The target, a lipoprotein from Klebsiella pneumoniae: MKYQEMKLYFDKNKGLKSVFVSADVDSSQQAYKVDDGREALALYNEEVKVLDREYGPATIKEEFIAEKGKFYQSLSACIAKQQEWYNKRLDLNKITNCSTWQRTYKKGRVTVLLYIEPRQVSKHYIYK

The starting design, a 64-residue minibinder: MSEEEKTVRIEEIPESLREIVEEVLRNAGDLRLLKEFARELAKENKPNKEIYLQVVESIEAQER

Folding the sequences together gives this model.
């Protein structure tokens, strides 16, 4: 059930630029009735333990849900609003109360972004 | 285009190889280890062999 897909990004000059992995979580039964994000948070928090050990404390932590008790819905609403504003060419920096759940780790030339996008946990290794 | 995307569908990899893939994902922050695991996967997971060899070649080029 962990990661289902890996994407590798290559740059002509740098070679391997980044590695992205993603895991869909099965929230169809539990999250529908109680939207507390427990399925995604379980995997996310497991990854936090590993990253904290390997990279030290996160350099950026952005863990905010606009409406308590609507974990996945709030993340989905934020993504939908970002898409709407992008399509209307509005300034995305002016969106307020946008739910996000992510951490950034840095060590040497590696940055790791760990995040939840509604029912998917993603980890992105970026090499500088 | 200067950027190239390659996709490995991990859920389609034989279950016997998933421990190796998990080591790759756990150690992706260490390019030396990532290279060594990619070599192993190139031997064992043939449908994705070219992707793994591209990883190895890319990292070796960076080491020079």
């Amino acid at each position: 059930m962990k990661y289902q897909e890996m994407k590798l990004y290559f740059d002509k000059n740098k070679g391997l630029k980044s590695v992205f992995v993603s895991a869909d979580v099965d929230s169809s039964q539990q999250a529908y009735k109680v939207d507390d994000g427990r399925e995604a948070l379980a995997l996310y928090n497991e990854e936090v333990k590993v990253l904290d050990r390997e990279y030290g404390p996160a350099t950026i932590k952005e863990e905010f849900i606009a409406e308590k008790g609507k974990f996945y819905q709030s993340l989905s609403a934020c993504i939908a609003k970002q898409q709407e504003w992008y399509n209307k060419r509005l300034d995305l920096n002016k969106i307020t109360n946008c739910s996000t759940w992510q951490r950034t780790y840095k060590k040497g030339r590696v940055t790791v972004l760990l995040y939840i996008e509604p029912r998917q946990v993603s980890k992105h290794y970026i090499y500088k | 285009m200067s950027e190239e995307e390659k996709t490995v569908r991990i859920e389609e990899i034989p279950e016997s190889l998933r421990e190796i893939v998990e080591e790759v994902l756990r150690n992706a922050g260490d390019l030396r280890l990532l290279k060594e695991f990619a070599r192993e996967l190139a031997k064992e997971n043939k449908p994705n062999k070219e992707i793994y060899l591209q990883v190895v070649e890319s990292i070796e080029a960076q080491e020079r």

The site is mostly β-sheet. The binder's first strand pairs with the target strand running from Q4 to F10. Its first helix and the following loop lie against target Y3, V21, Y125 and Y127, while its third helix covers target F10, G15 and L16. All the structures and binding outcomes here are predictions, with no measured affinities behind them.

The first round, L25->I + A28->N, is predicted to impair binding severely. Binder L25 in the first helix lay against target Y3 and V21, and A28 in the following loop sat on target Y125, its backbone bonded to Y127. The variant cannot be placed reliably, and either change could be responsible.

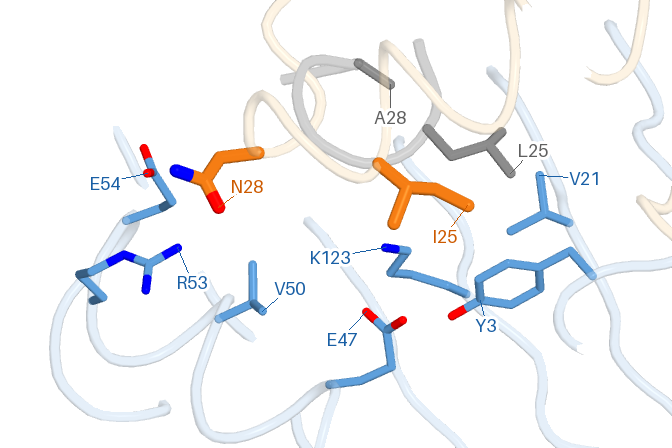
L25->I + A28->N overlaid on the earlier pose near target Y3, V21 and K123, with old side chains gray, new ones orange and target residues blue. Each close-up shows one of several predicted models, with close polar atoms joined by dashes; some don't hold up in repeat predictions, and the text doesn't count them.

E4->G + E11->K is expected to be a much weaker binder. The strand pairing slips: binder residue 4 now bonds to target K12 instead of F10, and K11 largely loses the hold E11 had on target Q4. Glycine's poor strand propensity may contribute, though it is not tested alone.

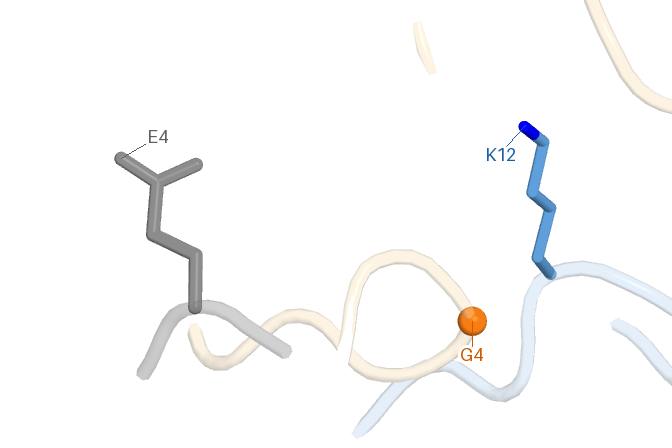
E4->G near target K12, with the old binder overlaid on the new pose.

E4->K + S58->P underperforms badly in silico. Binder K4 keeps the backbone bond to target F10, but P58 retains only target G15, where serine also met F10 and L16. Proline, which disrupts helices, is the likelier culprit.

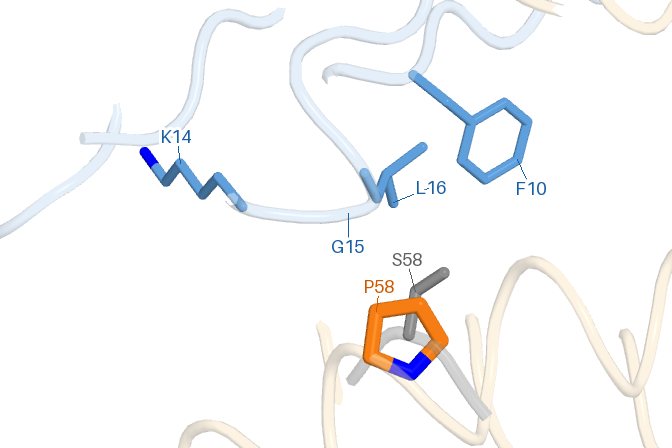
S58->P beside target F10, G15 and L16.

K6->A is inferior by the score. The binder strand keeps its backbone bond to target L8, but alanine no longer reaches target F10. A longer side chain may help seat this strand.

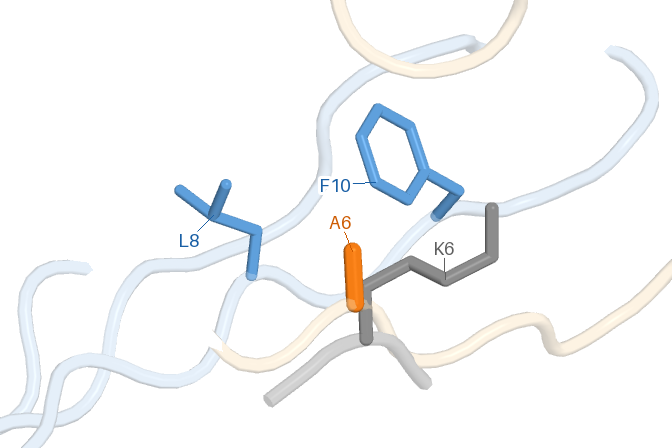
K6->A beside target L8 and F10.

With E5->V + Q54->R, predicted binding is about the same. Binder V5 still rests on target Y9 and adds K7, while R54 lies against target F10 as glutamine did. Both positions seem tolerant, and the starting design remains the current lead.

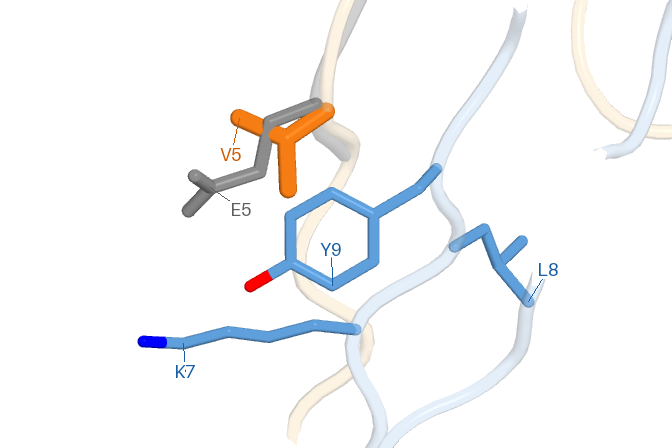
E5->V beside target K7, L8 and Y9.

K6->L + R9->F is far inferior by the score. Binder L6 keeps the bond to target L8 but loses F10, and F9 only grazes target Q4 and E5, as arginine did. The new hydrophobic groups seem to find nothing to bury against, though their effects cannot be separated.

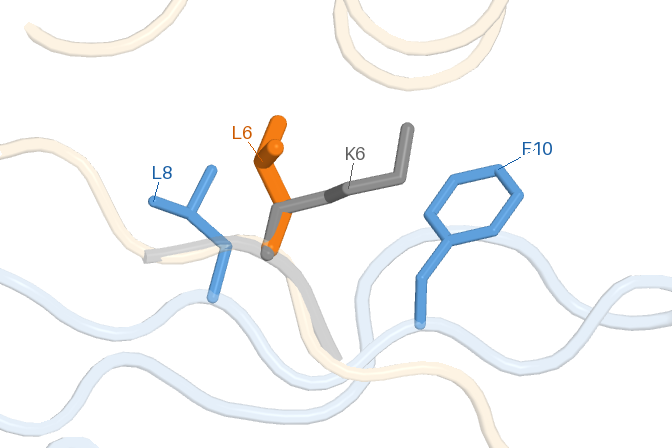
K6->L beside target L8 and F10.

V8->A is predicted to weaken binding sharply, and no dependable complex emerges. Binder V8 engaged target M6 through both backbone and side chain. Alanine offers less hydrophobic surface and favors strands less, so it probably undermines the pairing.

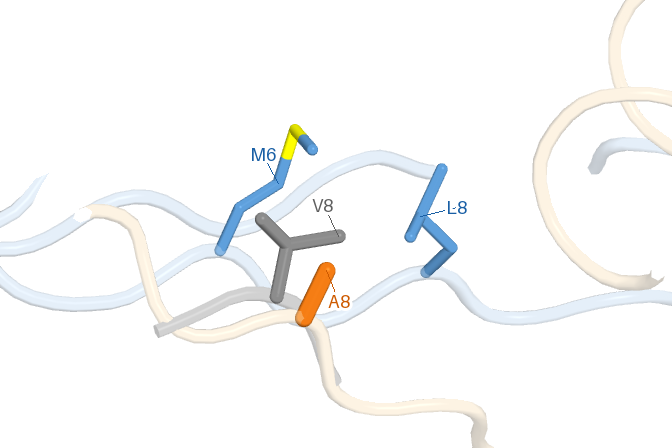
V8->A beside target M6 and L8.

I51->M underperforms in silico. In the binder's third helix, isoleucine only brushed target L8 and F10, and methionine makes no lasting contact. So small a difference at the interface does not readily explain the result.

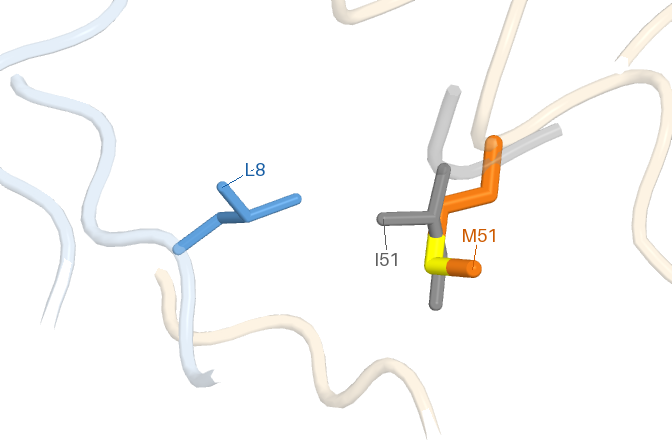
I51->M near target L8.

A28->D is expected to be a far weaker binder, and its placement on the target is uncertain. Binder A28 fitted against target Y125 and Y127, where a larger, charged group is probably hard to accommodate.

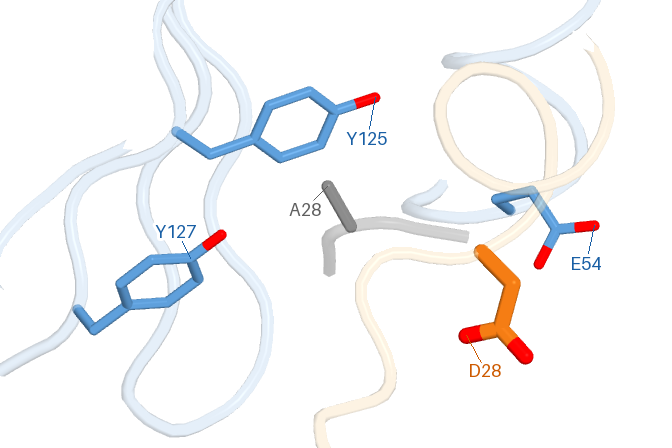
A28->D overlaid on the earlier pose near target E54, Y125 and Y127.

V8->Y is predicted to impair binding greatly. The tyrosine keeps target M6 and reaches L8, but binder Q54 leaves target F10, and binder S58 leaves target G15 and L16. The ring may wedge the third helix away. Together with the alanine result, this suggests a narrow size preference.

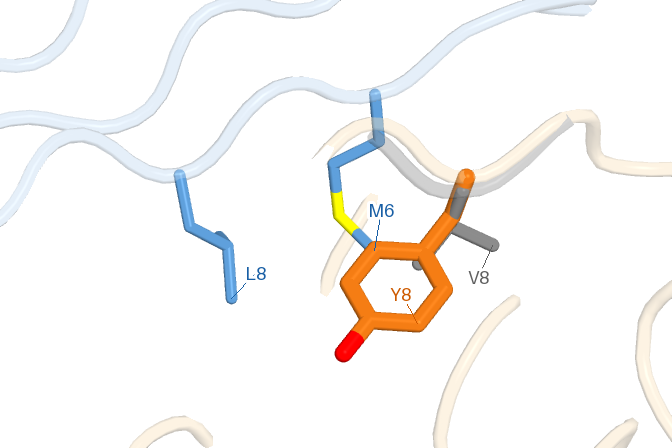
V8->Y beside target M6 and L8.

R26->K + L31->F is inferior by the score. Binder K26 gains a backbone bond to target Y125, which arginine scarcely met, and F31 in the second helix adds target V110 to its contact with Y127. These gains leave the decline unexplained.

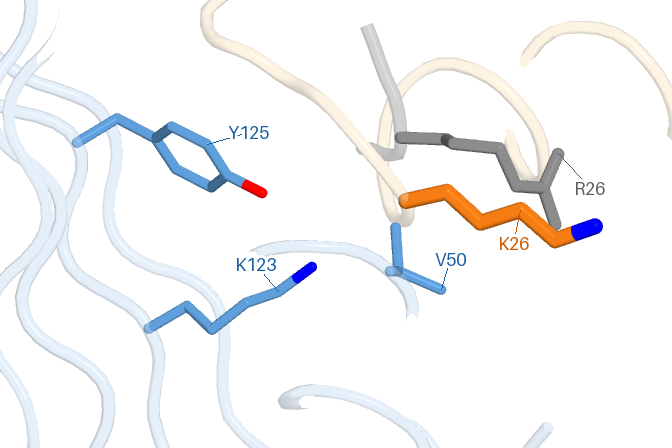
R26->K near target V50, K123 and Y125.

A28->W underperforms by a wide margin in silico. Tryptophan spreads over target L16, V19 and Y125, but the binder loop loses its backbone bond to target Y127. As with aspartate, the likely lesson is that this spot needs a small residue.

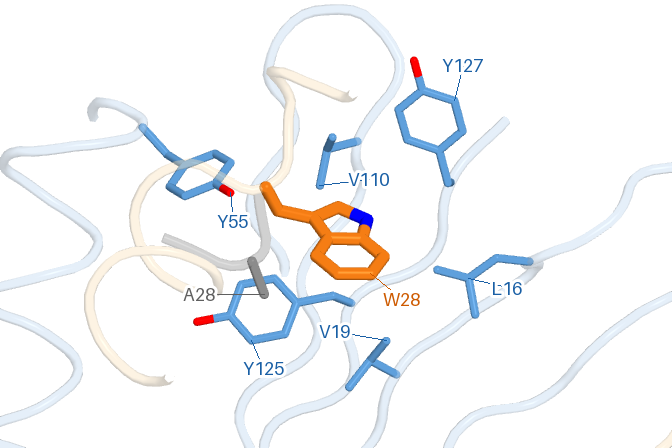
A28->W among target L16, V19, Y125 and Y127.

E5->V + L25->E leaves the score essentially level. Binder V5 stays on target Y9. Binder E25 keeps target Y3 and V21, hydrogen-bonds to M1 and Y125, and forms a salt bridge with K123. It also approaches target E47, whose like charge may cancel those gains.

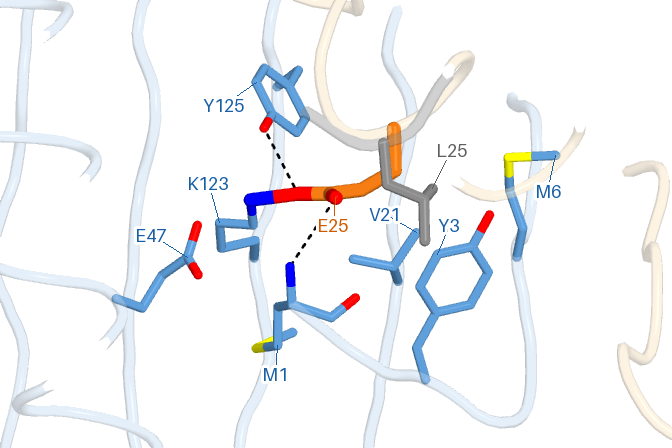
L25->E among target Y3, V21, E47, K123 and Y125.

E4->L makes no appreciable difference in silico. The binder's backbone bond to target F10 survives, which suggests that strand geometry matters more here than charge.

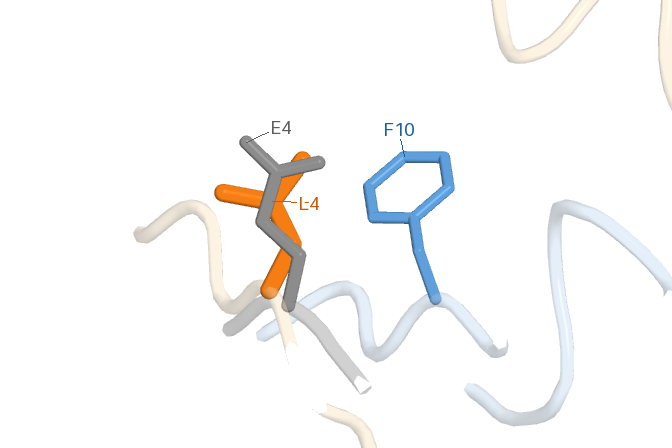
E4->L beside target F10.

Q62->M is predicted to improve binding and becomes the current lead. Near the end of the binder's third helix, glutamine hydrogen-bonded to the backbone of target K14. Methionine instead lies against target R109 and Y127, with its own backbone bonded to R109. A flexible, nonpolar chain plausibly suits the tyrosine ring and the aliphatic stem of the arginine.

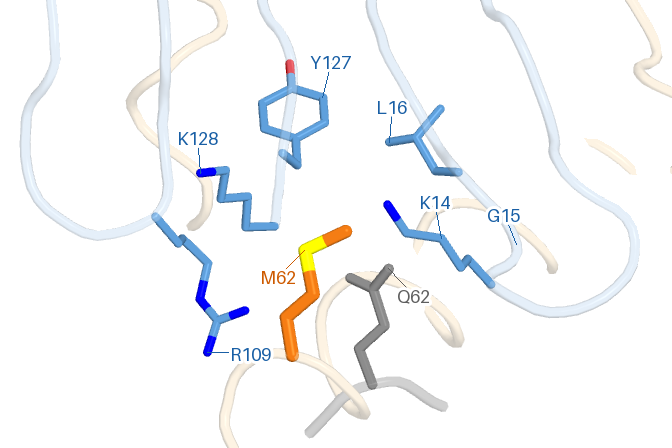
Q62->M among target K14, R109 and Y127.

Added to that lead, E3->R is neither superior nor inferior by the score. Binder E3 formed a salt bridge with target K17, whereas arginine merely skims target F10. That ion pair appears dispensable.

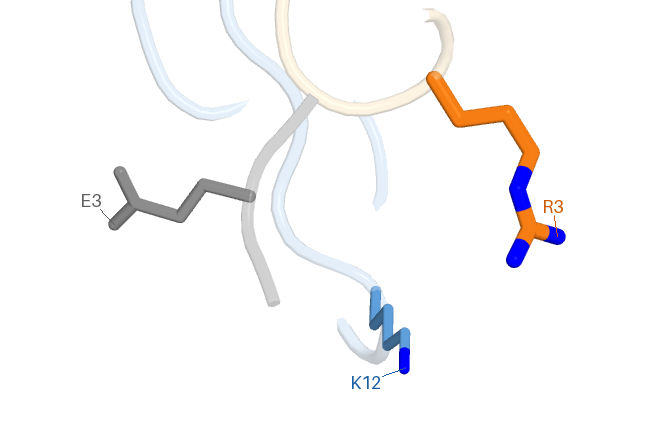
E3->R near target K12, with the old binder overlaid on the new pose.

L25->W is expected to bind about as well as the current lead, which stays unchanged. Binder W25 keeps target Y3, M6 and V21 and extends to Q4 and E5, but the backbone bond to target K123 goes. There seems to be room for bulk here, without a net reward.

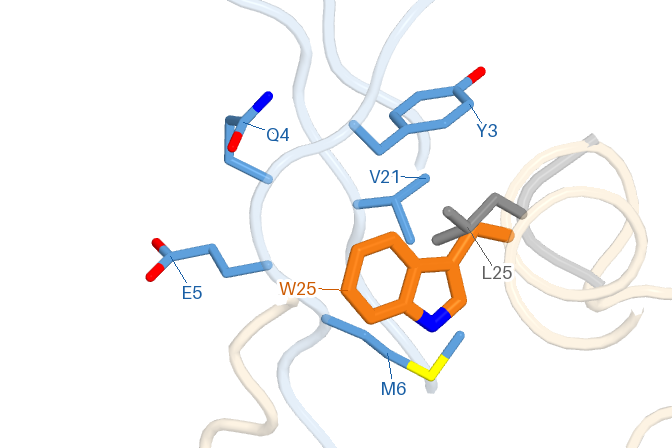
L25->W against target Y3, Q4, E5, M6 and V21.

A28->S + S58->P is predicted to be much weaker, with no trustworthy binding mode. In the lead, binder A28 nestles against target V19 and Y125, and binder S58 hydrogen-bonds to the backbone of target L16. Proline cannot donate that bond, so serine at 28 cannot be judged from this pair.

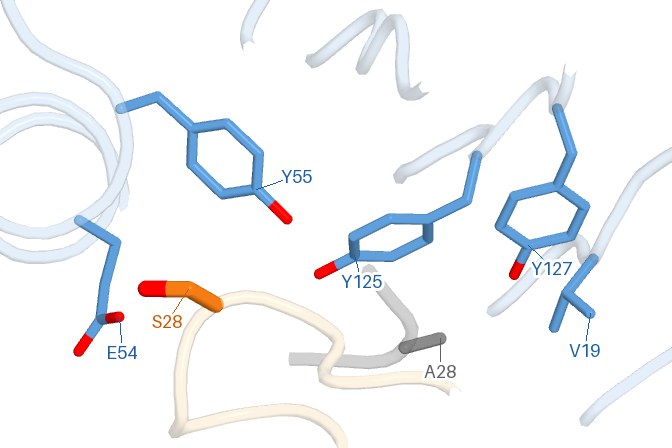
A28->S overlaid on the earlier pose near target V19, Y125 and Y127.

K6->Q + L25->M outperforms the current lead in silico and replaces it. Binder Q6 keeps the backbone bond to target L8, and its side chain moves from target F10 to L8, so touching F10 is evidently not essential. Binder M25 keeps target Y3, M6 and V21 and adds E5. Binder R9 also gains a salt bridge with target E5, and binder I10 recovers a backbone bond to target Q4 that the previous lead lacked. Better seating of the strand may explain the gain, but neither change can be credited alone.

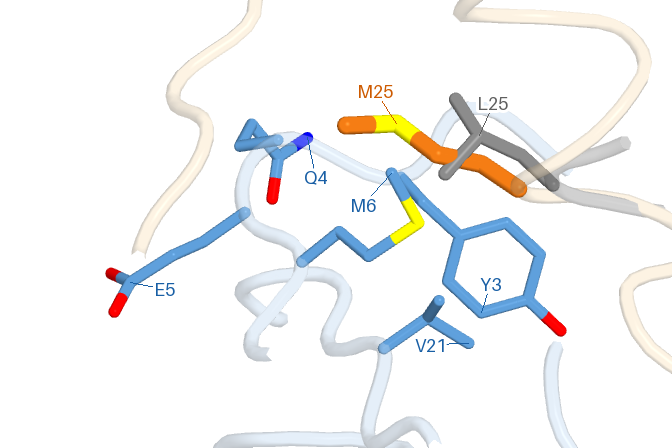
L25->M against target Y3, Q4, E5, M6 and V21.

The best design overall carries K6->Q + L25->M + Q62->M. It has a confidently modelled interface and is expected to be a far stronger binder than the start: MSEEEQTVRIEEIPESLREIVEEVMRNAGDLRLLKEFARELAKENKPNKEIYLQVVESIEAMER

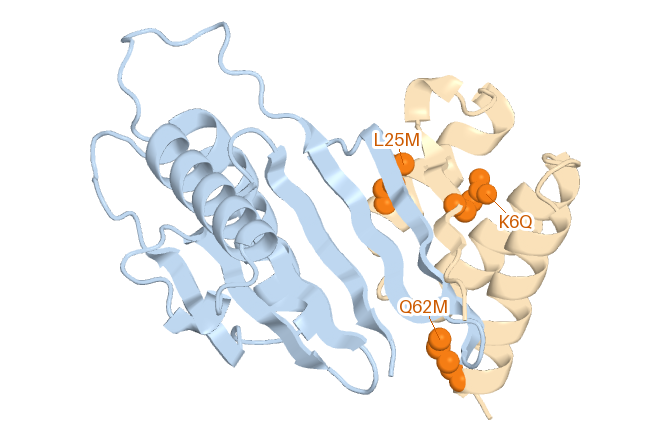
The whole final complex, with the target pale blue, the binder pale orange and side chains that differ from the start as orange spheres.

The predictions favor a binder whose strand stays in register, with residues 4, 6, 8 and 10 bonded to the backbone of target F10, L8, M6 and Q4. Binder position 8 does best with compact, branched valine against target M6. Position 6 appears to suit a long polar side chain, while positions 3 and 5 are forgiving.

Around the strand, the models favor alanine at binder position 28 against target V19, Y125 and Y127, and methionine at 62 against target R109 and Y127. Binder position 25 accepts varied side chains over target Y3, M6 and V21, with methionine in the best design. The third helix should keep I51, Q54 and V55 over target F10, and S58 against target G15 and L16.

The predictions argue against shrinking or enlarging position 8, adding bulk or negative charge at 28, and putting alanine at 6 or methionine at 51. Glycine in the strand and proline at 58 are also suspect, though both appear only alongside other changes. Extra contacts alone do not make a better predicted binder, and large aromatic residues at 8 and 28 gain theirs at the expense of existing ones.